Side-chain changes in a minibinder against bacterial carbonic anhydrase

Target, a bacterial carbonic anhydrase: MITGSEPGELFVIRTAGNLVPAYRRGGDGIAASIEYAVSALGVTRIVVCGHSACGAMTALAENHDLNAMPTTAEWLRQAGVSGSNTAELVHLNVRAQLENLSSHPSVARALAAHAVTLHGWVFDIGTGAISAVDDA

Starting binder: GPSDETDAEYLSRLPFEIPTVPYRGGEEAEKRAMVAFVLSILEDIRDRNVRLSDRQRRNFDRLYSDIMRVRRDGSEERLDRLIDYLRGRN

Structure prediction before any mutation:
Amino acid sequence: MITGSEPGELFVIRTAGNLVPAYRRGGDGIAASIEYAVSALGVTRIVVCGHSACGAMTALAENHDLNAMPTTAEWLRQAGVSGSNTAELVHLNVRAQLENLSSHPSVARALAAHAVTLHGWVFDIGTGAISAVDDA
Amino acid sequence: GPSDETDAEYLSRLPFEIPTVPYRGGEEAEKRAMVAFVLSILEDIRDRNVRLSDRQRRNFDRLYSDIMRVRRDGSEERLDRLIDYLRGRN
């Protein structure tokens, strides 16, 4: 479902684990949504927001058995992060998704043209604050 | 019950999505984006019954109340204090 606020104010893509896979030849529905946001809606900033209560990162950190859900398990592995500390995984995942965003042709072109910037935020419910994910 | 819950059902109770915020500059637009992101997270936590520690629940309650007051009163002062808190400026 697309959230129906004013045009251009908010574009929310709902995926498991806040994952944006790296661009694959031929694209997919997520790639199409990103392209639409950049090229048709003309967004100038993209913020990837993780948070400390993220269930997908918790599932990865705690090694939940996903054998009955092999497609979901593969989807989560595309995050490209591993570890046993949920808070650390949340930060690593935001960095990974920012890198994956930059691999999308629409985003890469907009970055080169200085038409868009990418940002990462982590909201920590334990402190009540947002922290920026540093560019590395 | 627990024996009927699939891992897919377990995961569906967990809040996650990629927030893409179209933001065309200006401090005012950034403030609104931050509040919208936090509110979205709080609503997902509530709606999916995410377990919180005592500290996390206290922060949840305070933030939810502050956001609702900003929406009710439209107070620019309350919004600015909320934003300072979210940015870690206390």
């Amino acid at each position: 479902m697309i959230t129906g606020s004013e045009p251009g104010e908010l574009f929310v893509i709902r995926t498991a684990g806040n994952l944006v896979p790296a661009y694959r030849r031929g694209g997919d529905g997520i790639a199409a949504s990103i392209e639409y946001a950049v090229s048709a809606l003309g967004v100038t900033r993209i913020v990837v927001c993780g948070h400390s209560a993220c269930g997908a990162m918790t599932a990865l950190a705690e090694n939940h058995d996903l054998n009955a859900m092999p497609t979901t398990a593969e989807w989560l592995r595309q995050a490209g992060v591993s570890g046993s500390n949920t808070a650390e995984l949340v930060h690593l995942n935001v960095r990974a998704q920012l890198e994956n965003l930059s691999s999308h042709p629409s985003v890469a072109r907009a970055l080169a043209a200085h038409a868009v910037t990418l940002h990462g935020w982590v909201f920590d419910i334990g402190t009540g604050a947002i922290s920026a994910v540093d560019d590395a | 019950g627990p024996s009927d819950e699939t891992d897919a059902e377990y995961l569906s109770r967990l809040p996650f999505e990629i927030p893409t915020v179209p933001y065309r500059g200006g401090e005012e637009a950034e403030k609104r984006a931050m509040v919208a992101f936090v509110l979205s997270i709080l609503e997902d936590i509530r709606d999916r019954n995410v377990r919180l520690s005592d500290r996390q629940r206290r922060n949840f309650d305070r933030l939810y109340s502050d956001i609702m007051r900003v929406r009710r009163d439209g107070s620019e002062e309350r919004l600015d204090r909320l934003i300072d808190y979210l940015r870690g400026r206390n």

All structures and binding effects described here were computed, not measured.

1. The first candidate carried the binder mutation L86K, in helix 4, where the leucine shared a backbone hydrogen bond with target I130. Predicted binding was far weaker than for the starting design, which remained the baseline. No reliable pose emerged. Lysine can make the same backbone bond, so the trouble probably lay in replacing a nonpolar, branched side chain with a long, charged one.

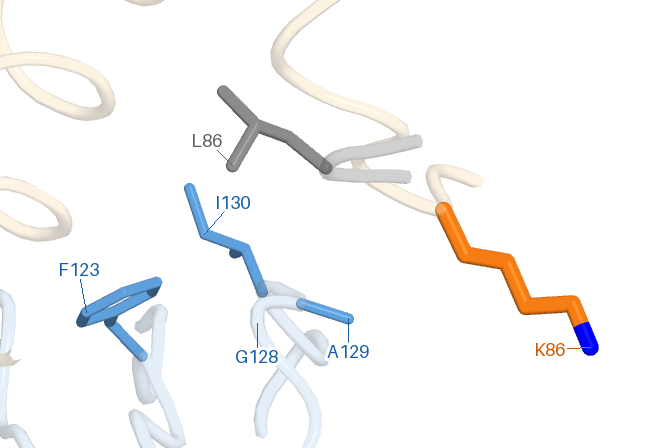
L86K laid onto the earlier pose, with the old side chain gray, the new one orange, and target F123, G128, A129 and I130 blue. These views use one predicted model apiece and draw its polar contacts as dashes; the description keeps to bonds found in a majority of the models.

2. E17R/R55F/L63A changed three binder residues: E17 lay against target R14, R55 against target G126, and L63 against target F123 and G128. The combination was predicted to impair binding severely. The binder could not be placed with confidence. Repulsion between the new arginine and target R14 was one plausible cause, although no mutation was tested alone.

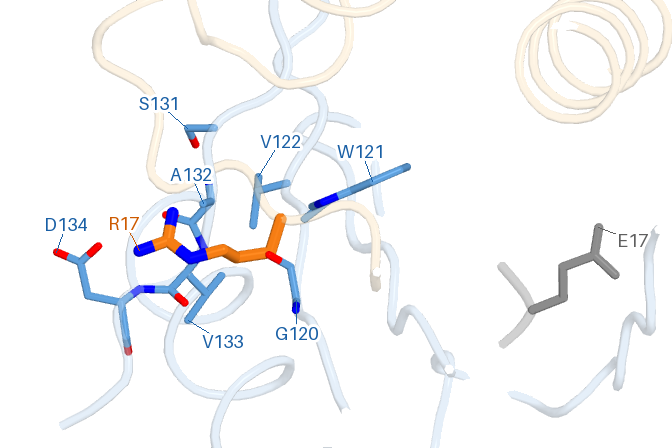
E17R laid onto the earlier pose, with target W121, V122, S131 and D134.

3. In A8M/L86Y, the helix 1 alanine had touched target M69, and the leucine had bonded to the backbone of target I130. Predicted binding was much weaker, with no trustworthy pose. A second setback involving L86 suggested that leucine suited this position, though A8M may have contributed.

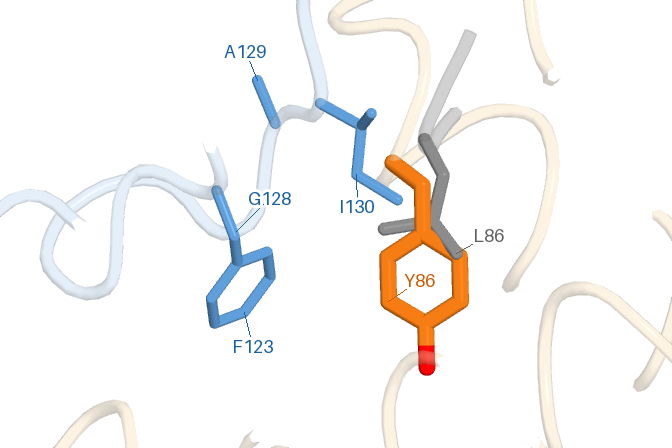
L86Y with target F123, G128, A129 and I130.

4. P19Y/E30Q replaced a strand proline that grazed target F11, N18 and V47 to C49, and a helix 2 glutamate resting on target W121. It was predicted to diminish binding greatly. Without a dependable pose, contacts could not explain the loss.

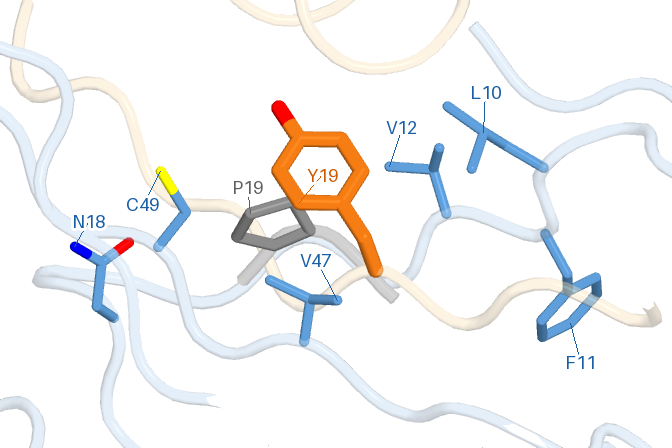
P19Y with target F11, N18, V47 and C49.

5. F37A/N59V removed a helix 2 ring that leaned on target W121 and a helix 3 amide that hydrogen-bonded to the backbone of target I125 and G126. The pair was predicted to strengthen binding and became the baseline. A37 met target C49, and V59 met target I125 and T127. The binder's strand also gained backbone bonds, from T20 to target I13 and from Y23 to target T44 and R45. Less bulk may have let the strand settle, but neither mutation could be credited alone.

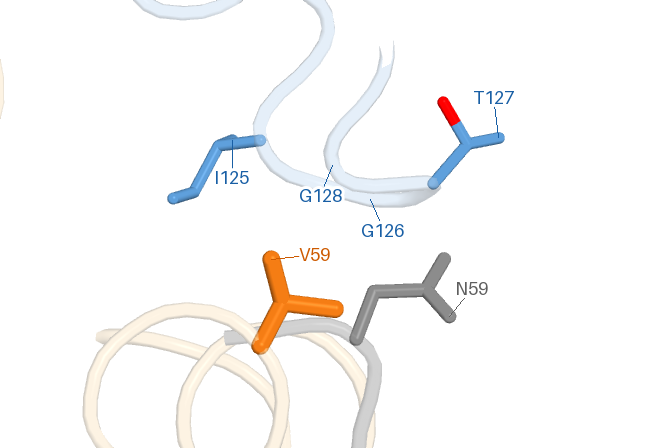
N59V with target I125, G126, T127 and G128.

6. Next came L14T/P15M/P22W. In the binder's loop, L14 touched target G55 and T58, while P15 touched target H51 and A53 and shared a backbone bond with G55. P22, on the strand, contacted target F11, A37 and V43. Predicted binding was essentially unchanged, and the baseline stayed. W22 bonded to the backbone of target F11 and reached a nonpolar pocket including target I13, I34 and I46. However, T14 made little contact and M15 lost the backbone bond, so gains and losses may have cancelled.

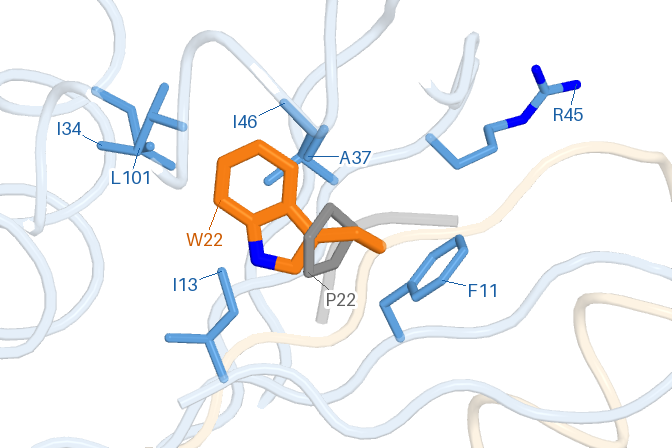
P22W with target F11, I13, I34, I46 and L101.

7. P22F changed only the proline beside target F11, A37 and V43. It was predicted to boost binding and was carried forward. F22 kept those neighbors, added target I13, I34 and I46, and bonded to the backbone of target F11. Phenylalanine probably offered two advantages: a ring to fill the pocket, and the backbone NH that proline lacks.

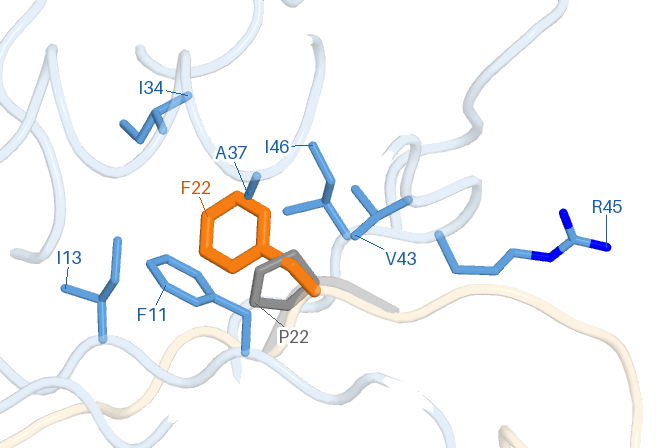
P22F with target F11, I13, I34, V43 and I46.

8. E30D/A33Q/I41K altered helix 2, where E30 rested on target W121, A33 brushed target L10 and W121, and I41 sat against target H51 and F123. Predicted binding was far weaker. D30 traded the tryptophan contact for a salt bridge with target R45, Q33 stayed peripheral, and K41 kept the isoleucine's neighbors. Binder E17 lost its salt bridge with target R14. Burying lysine's charge was a likely cost, though it was not isolated.

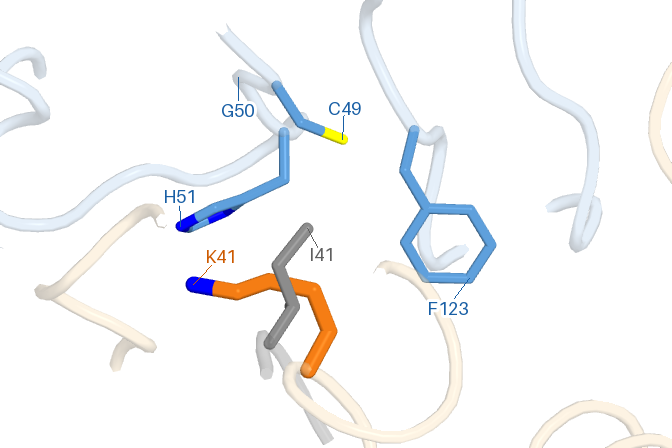
I41K with target C49, G50, H51 and F123.

9. Before T20I/D44E/I45E, T20 paired with the backbone of target I13, D44 scarcely reached target R14, and I45 contacted target I125. The set was predicted to weaken binding. I20 kept its bond and added nonpolar contacts, while E44 remained marginal. E45 hydrogen-bonded to target H51 but left target I125, and that bond may not have repaid the lost packing and the cost of stripping water from a carboxylate.

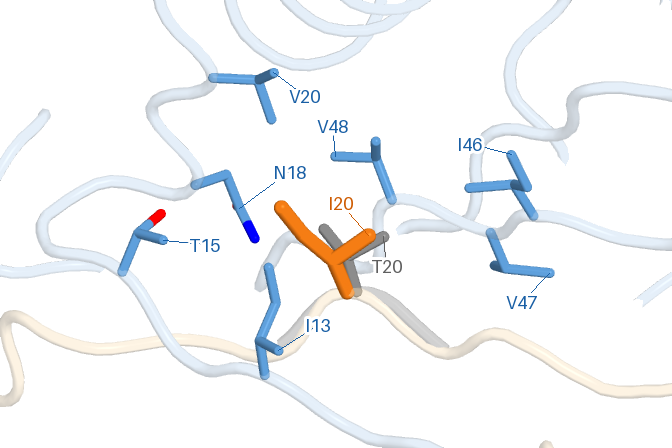
T20I with target I13, V20 and V48.

10. F16N/I18Q introduced two amides. F16 had contacted target A16, G55 and A56 and bonded to the backbone of G17; I18 had touched target G50 and bonded to the backbone of T15. Predicted binding hardly moved, and neither was kept. N16 hydrogen-bonded to target N18 and A56, and Q18 to target Q97, so new polar bonds perhaps balanced the lost hydrophobic burial.

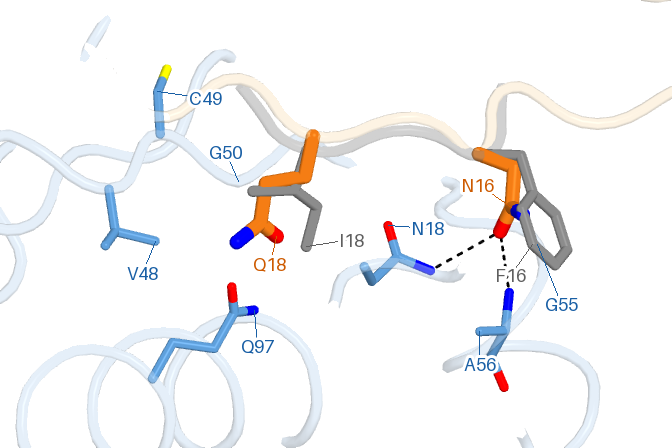
I18Q and F16N with target N18, G50, A56 and Q97.

11. F16W/I45R enlarged the ring near target A16, G55 and A56 and replaced the isoleucine beside target I125. Predicted binding stayed level, leaving the baseline in place. W16 reached target T72 and L76 but lost the backbone bond to G17, possibly an even trade. R45 bonded to target H51 and S52 and, unlike glutamate, still lay against I125.

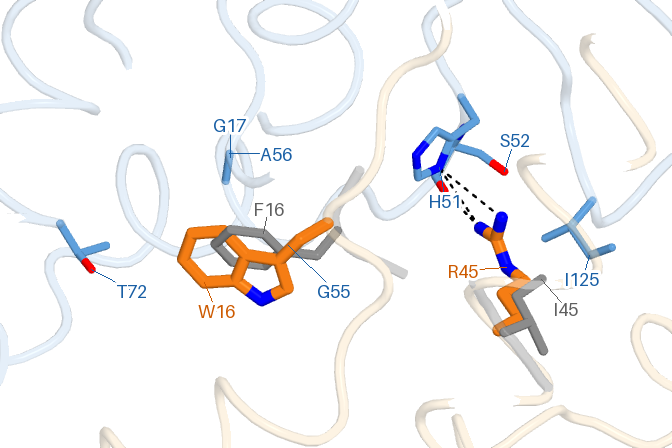
F16W and I45R with target G17, H51, S52, T72 and I125.

12. R55K/Y85H exchanged residues that hydrogen-bonded to the backbone of target G126 and T127, respectively. Predicted binding was about the same, and the pair was not retained. Both replacements only skimmed the target, suggesting that the original bonds contributed little.

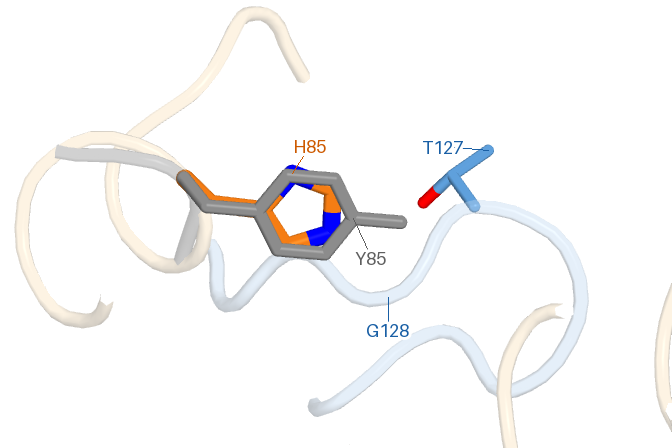
Y85H with target T127 and G128.

13. Q56E placed a charge on a helix 3 residue touching target I125. It had no clear effect on predicted binding and was not adopted. Glutamate kept the contact, presumably because its shape resembles that of glutamine.

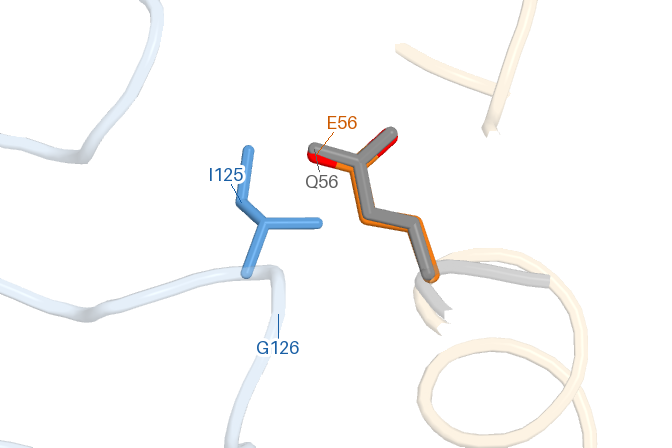
Q56E with target I125 and G126.

14. In D7A/L14K/I18G, the aspartate had hydrogen-bonded to target H64 and D65, the leucine had touched target G55 and T58, and the isoleucine had met target G50 and the backbone of T15. Predicted binding was stronger, making this the baseline. Each position retained part of its role: A7 touched target H64, K14 touched target G55, and G18 still bonded to target T15. Elsewhere, binder R24 gained a bond to target L41, and binder A37 reached target W121. Glycine may have eased a tight fit, but the contacts did not reveal which mutation helped.

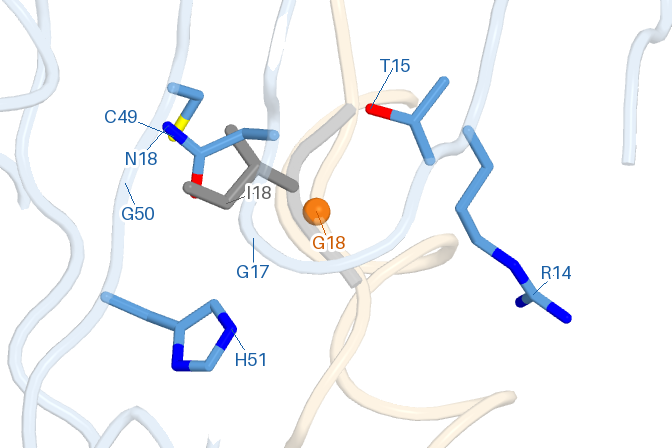
I18G with target T15, N18, C49 and G50.

15. G18A/P19I/R55S changed residues that bonded to the backbone of target T15, C49 and G126, respectively. It was predicted to impair binding sharply. A18 and I19 kept their backbone bonds and pressed on target N18 and R14, while S55 made no lasting contact. Binder A37 lost target W121, and binder S40 lost its bond to target R14. Because the R55 bond had seemed dispensable in candidate 12, and larger residues had fitted at position 18, P19I was the likeliest culprit.

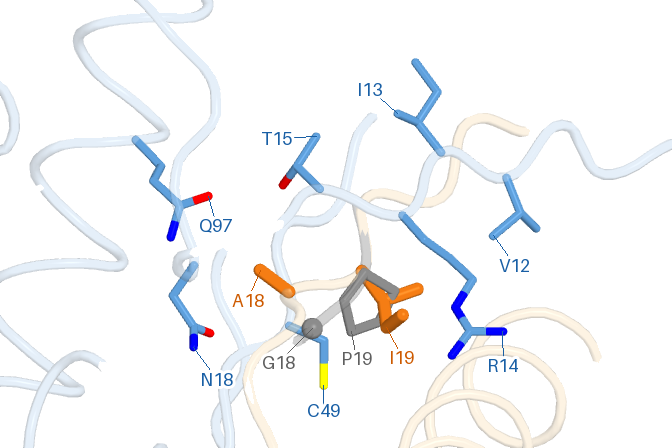
P19I and G18A with target R14, T15, N18 and C49.

16. F22Y/L42Y added a hydroxyl to the ring in the pocket around target F11 and enlarged a residue that just reached target F123. Predicted binding was similar, so the baseline held. Y22 preserved the pocket contacts, suggesting room for the hydroxyl. Y42 settled against target F123, a gain perhaps offset by helix 2 losing contacts with target W121 and I125.

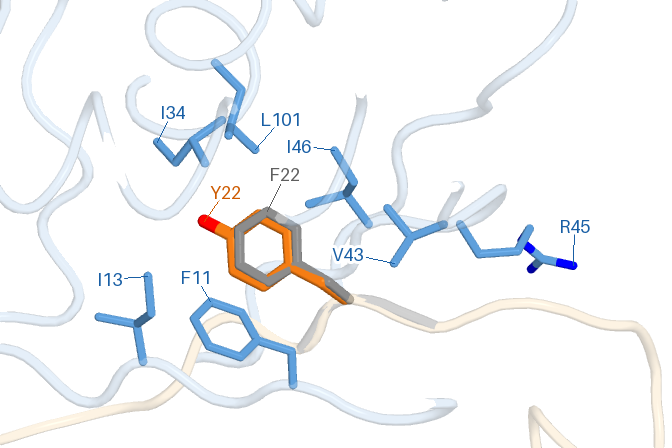
F22Y with target F11, I13, I34 and I46.

17. V21I/R24N/Y85R replaced a valine that touched target V12 and paired with the backbone of V47, an arginine bonded to target L41, and a tyrosine bonded to target T127. Predicted binding showed little change, and the set was not kept. I21 added contact with target L10, whereas N24 and R85 lost the hydrogen bonds, which were probably minor.

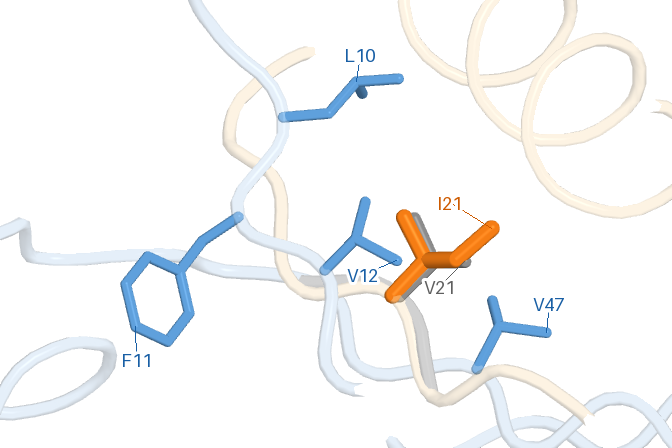
V21I with target L10, F11, V12 and V47.

The best design was candidate 14, which had accumulated D7A/L14K/I18G/P22F/F37A/N59V. Its predicted binding was far stronger than that of the start, and its interface was modelled with confidence.

Final binder: GPSDETAAEYLSRKPFEGPTVFYRGGEEAEKRAMVAAVLSILEDIRDRNVRLSDRQRRVFDRLYSDIMRVRRDGSEERLDRLIDYLRGRN

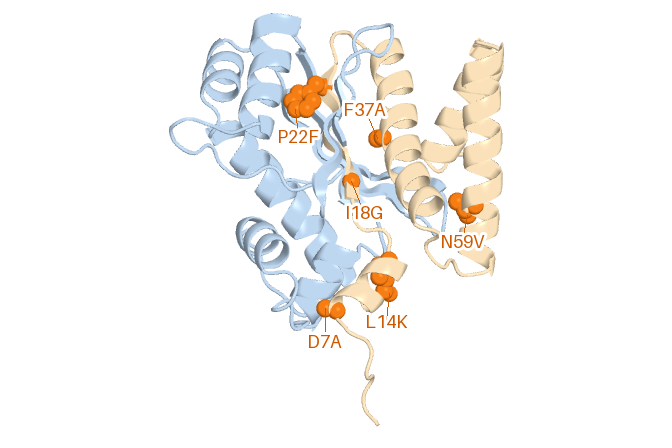
The final complex, with the target pale blue, the binder pale orange, and side chains that differ from the start as orange spheres.

Overall, the predictions favored a binder strand, positions 17 to 23, whose backbone paired with target F11 to T15 on one side and T44 to C49 on the other. The clearest preference was for phenylalanine over proline at binder position 22, filling a hydrophobic pocket that also appeared to accept tyrosine. The favored strand kept E17 opposite target R14 and proline at 19, with glycine at 18 as part of a combined change.

Around the strand, the predictions favored nonpolar binder residues at 34, 38, 41 and 63 against the target surface formed by W121, F123 and I130, along with the pairing of alanine at 37 and valine at 59, and leucine at 86. Binder positions 16, 24, 56 and 85 appeared more tolerant. The clearest mutation to avoid was L86K. Arginine at 17, bulky replacements at 19, lysine at 41, glutamate at 45 and tyrosine at 86 were also suspect, although each accompanied weaker predicted binding only in combination with other mutations.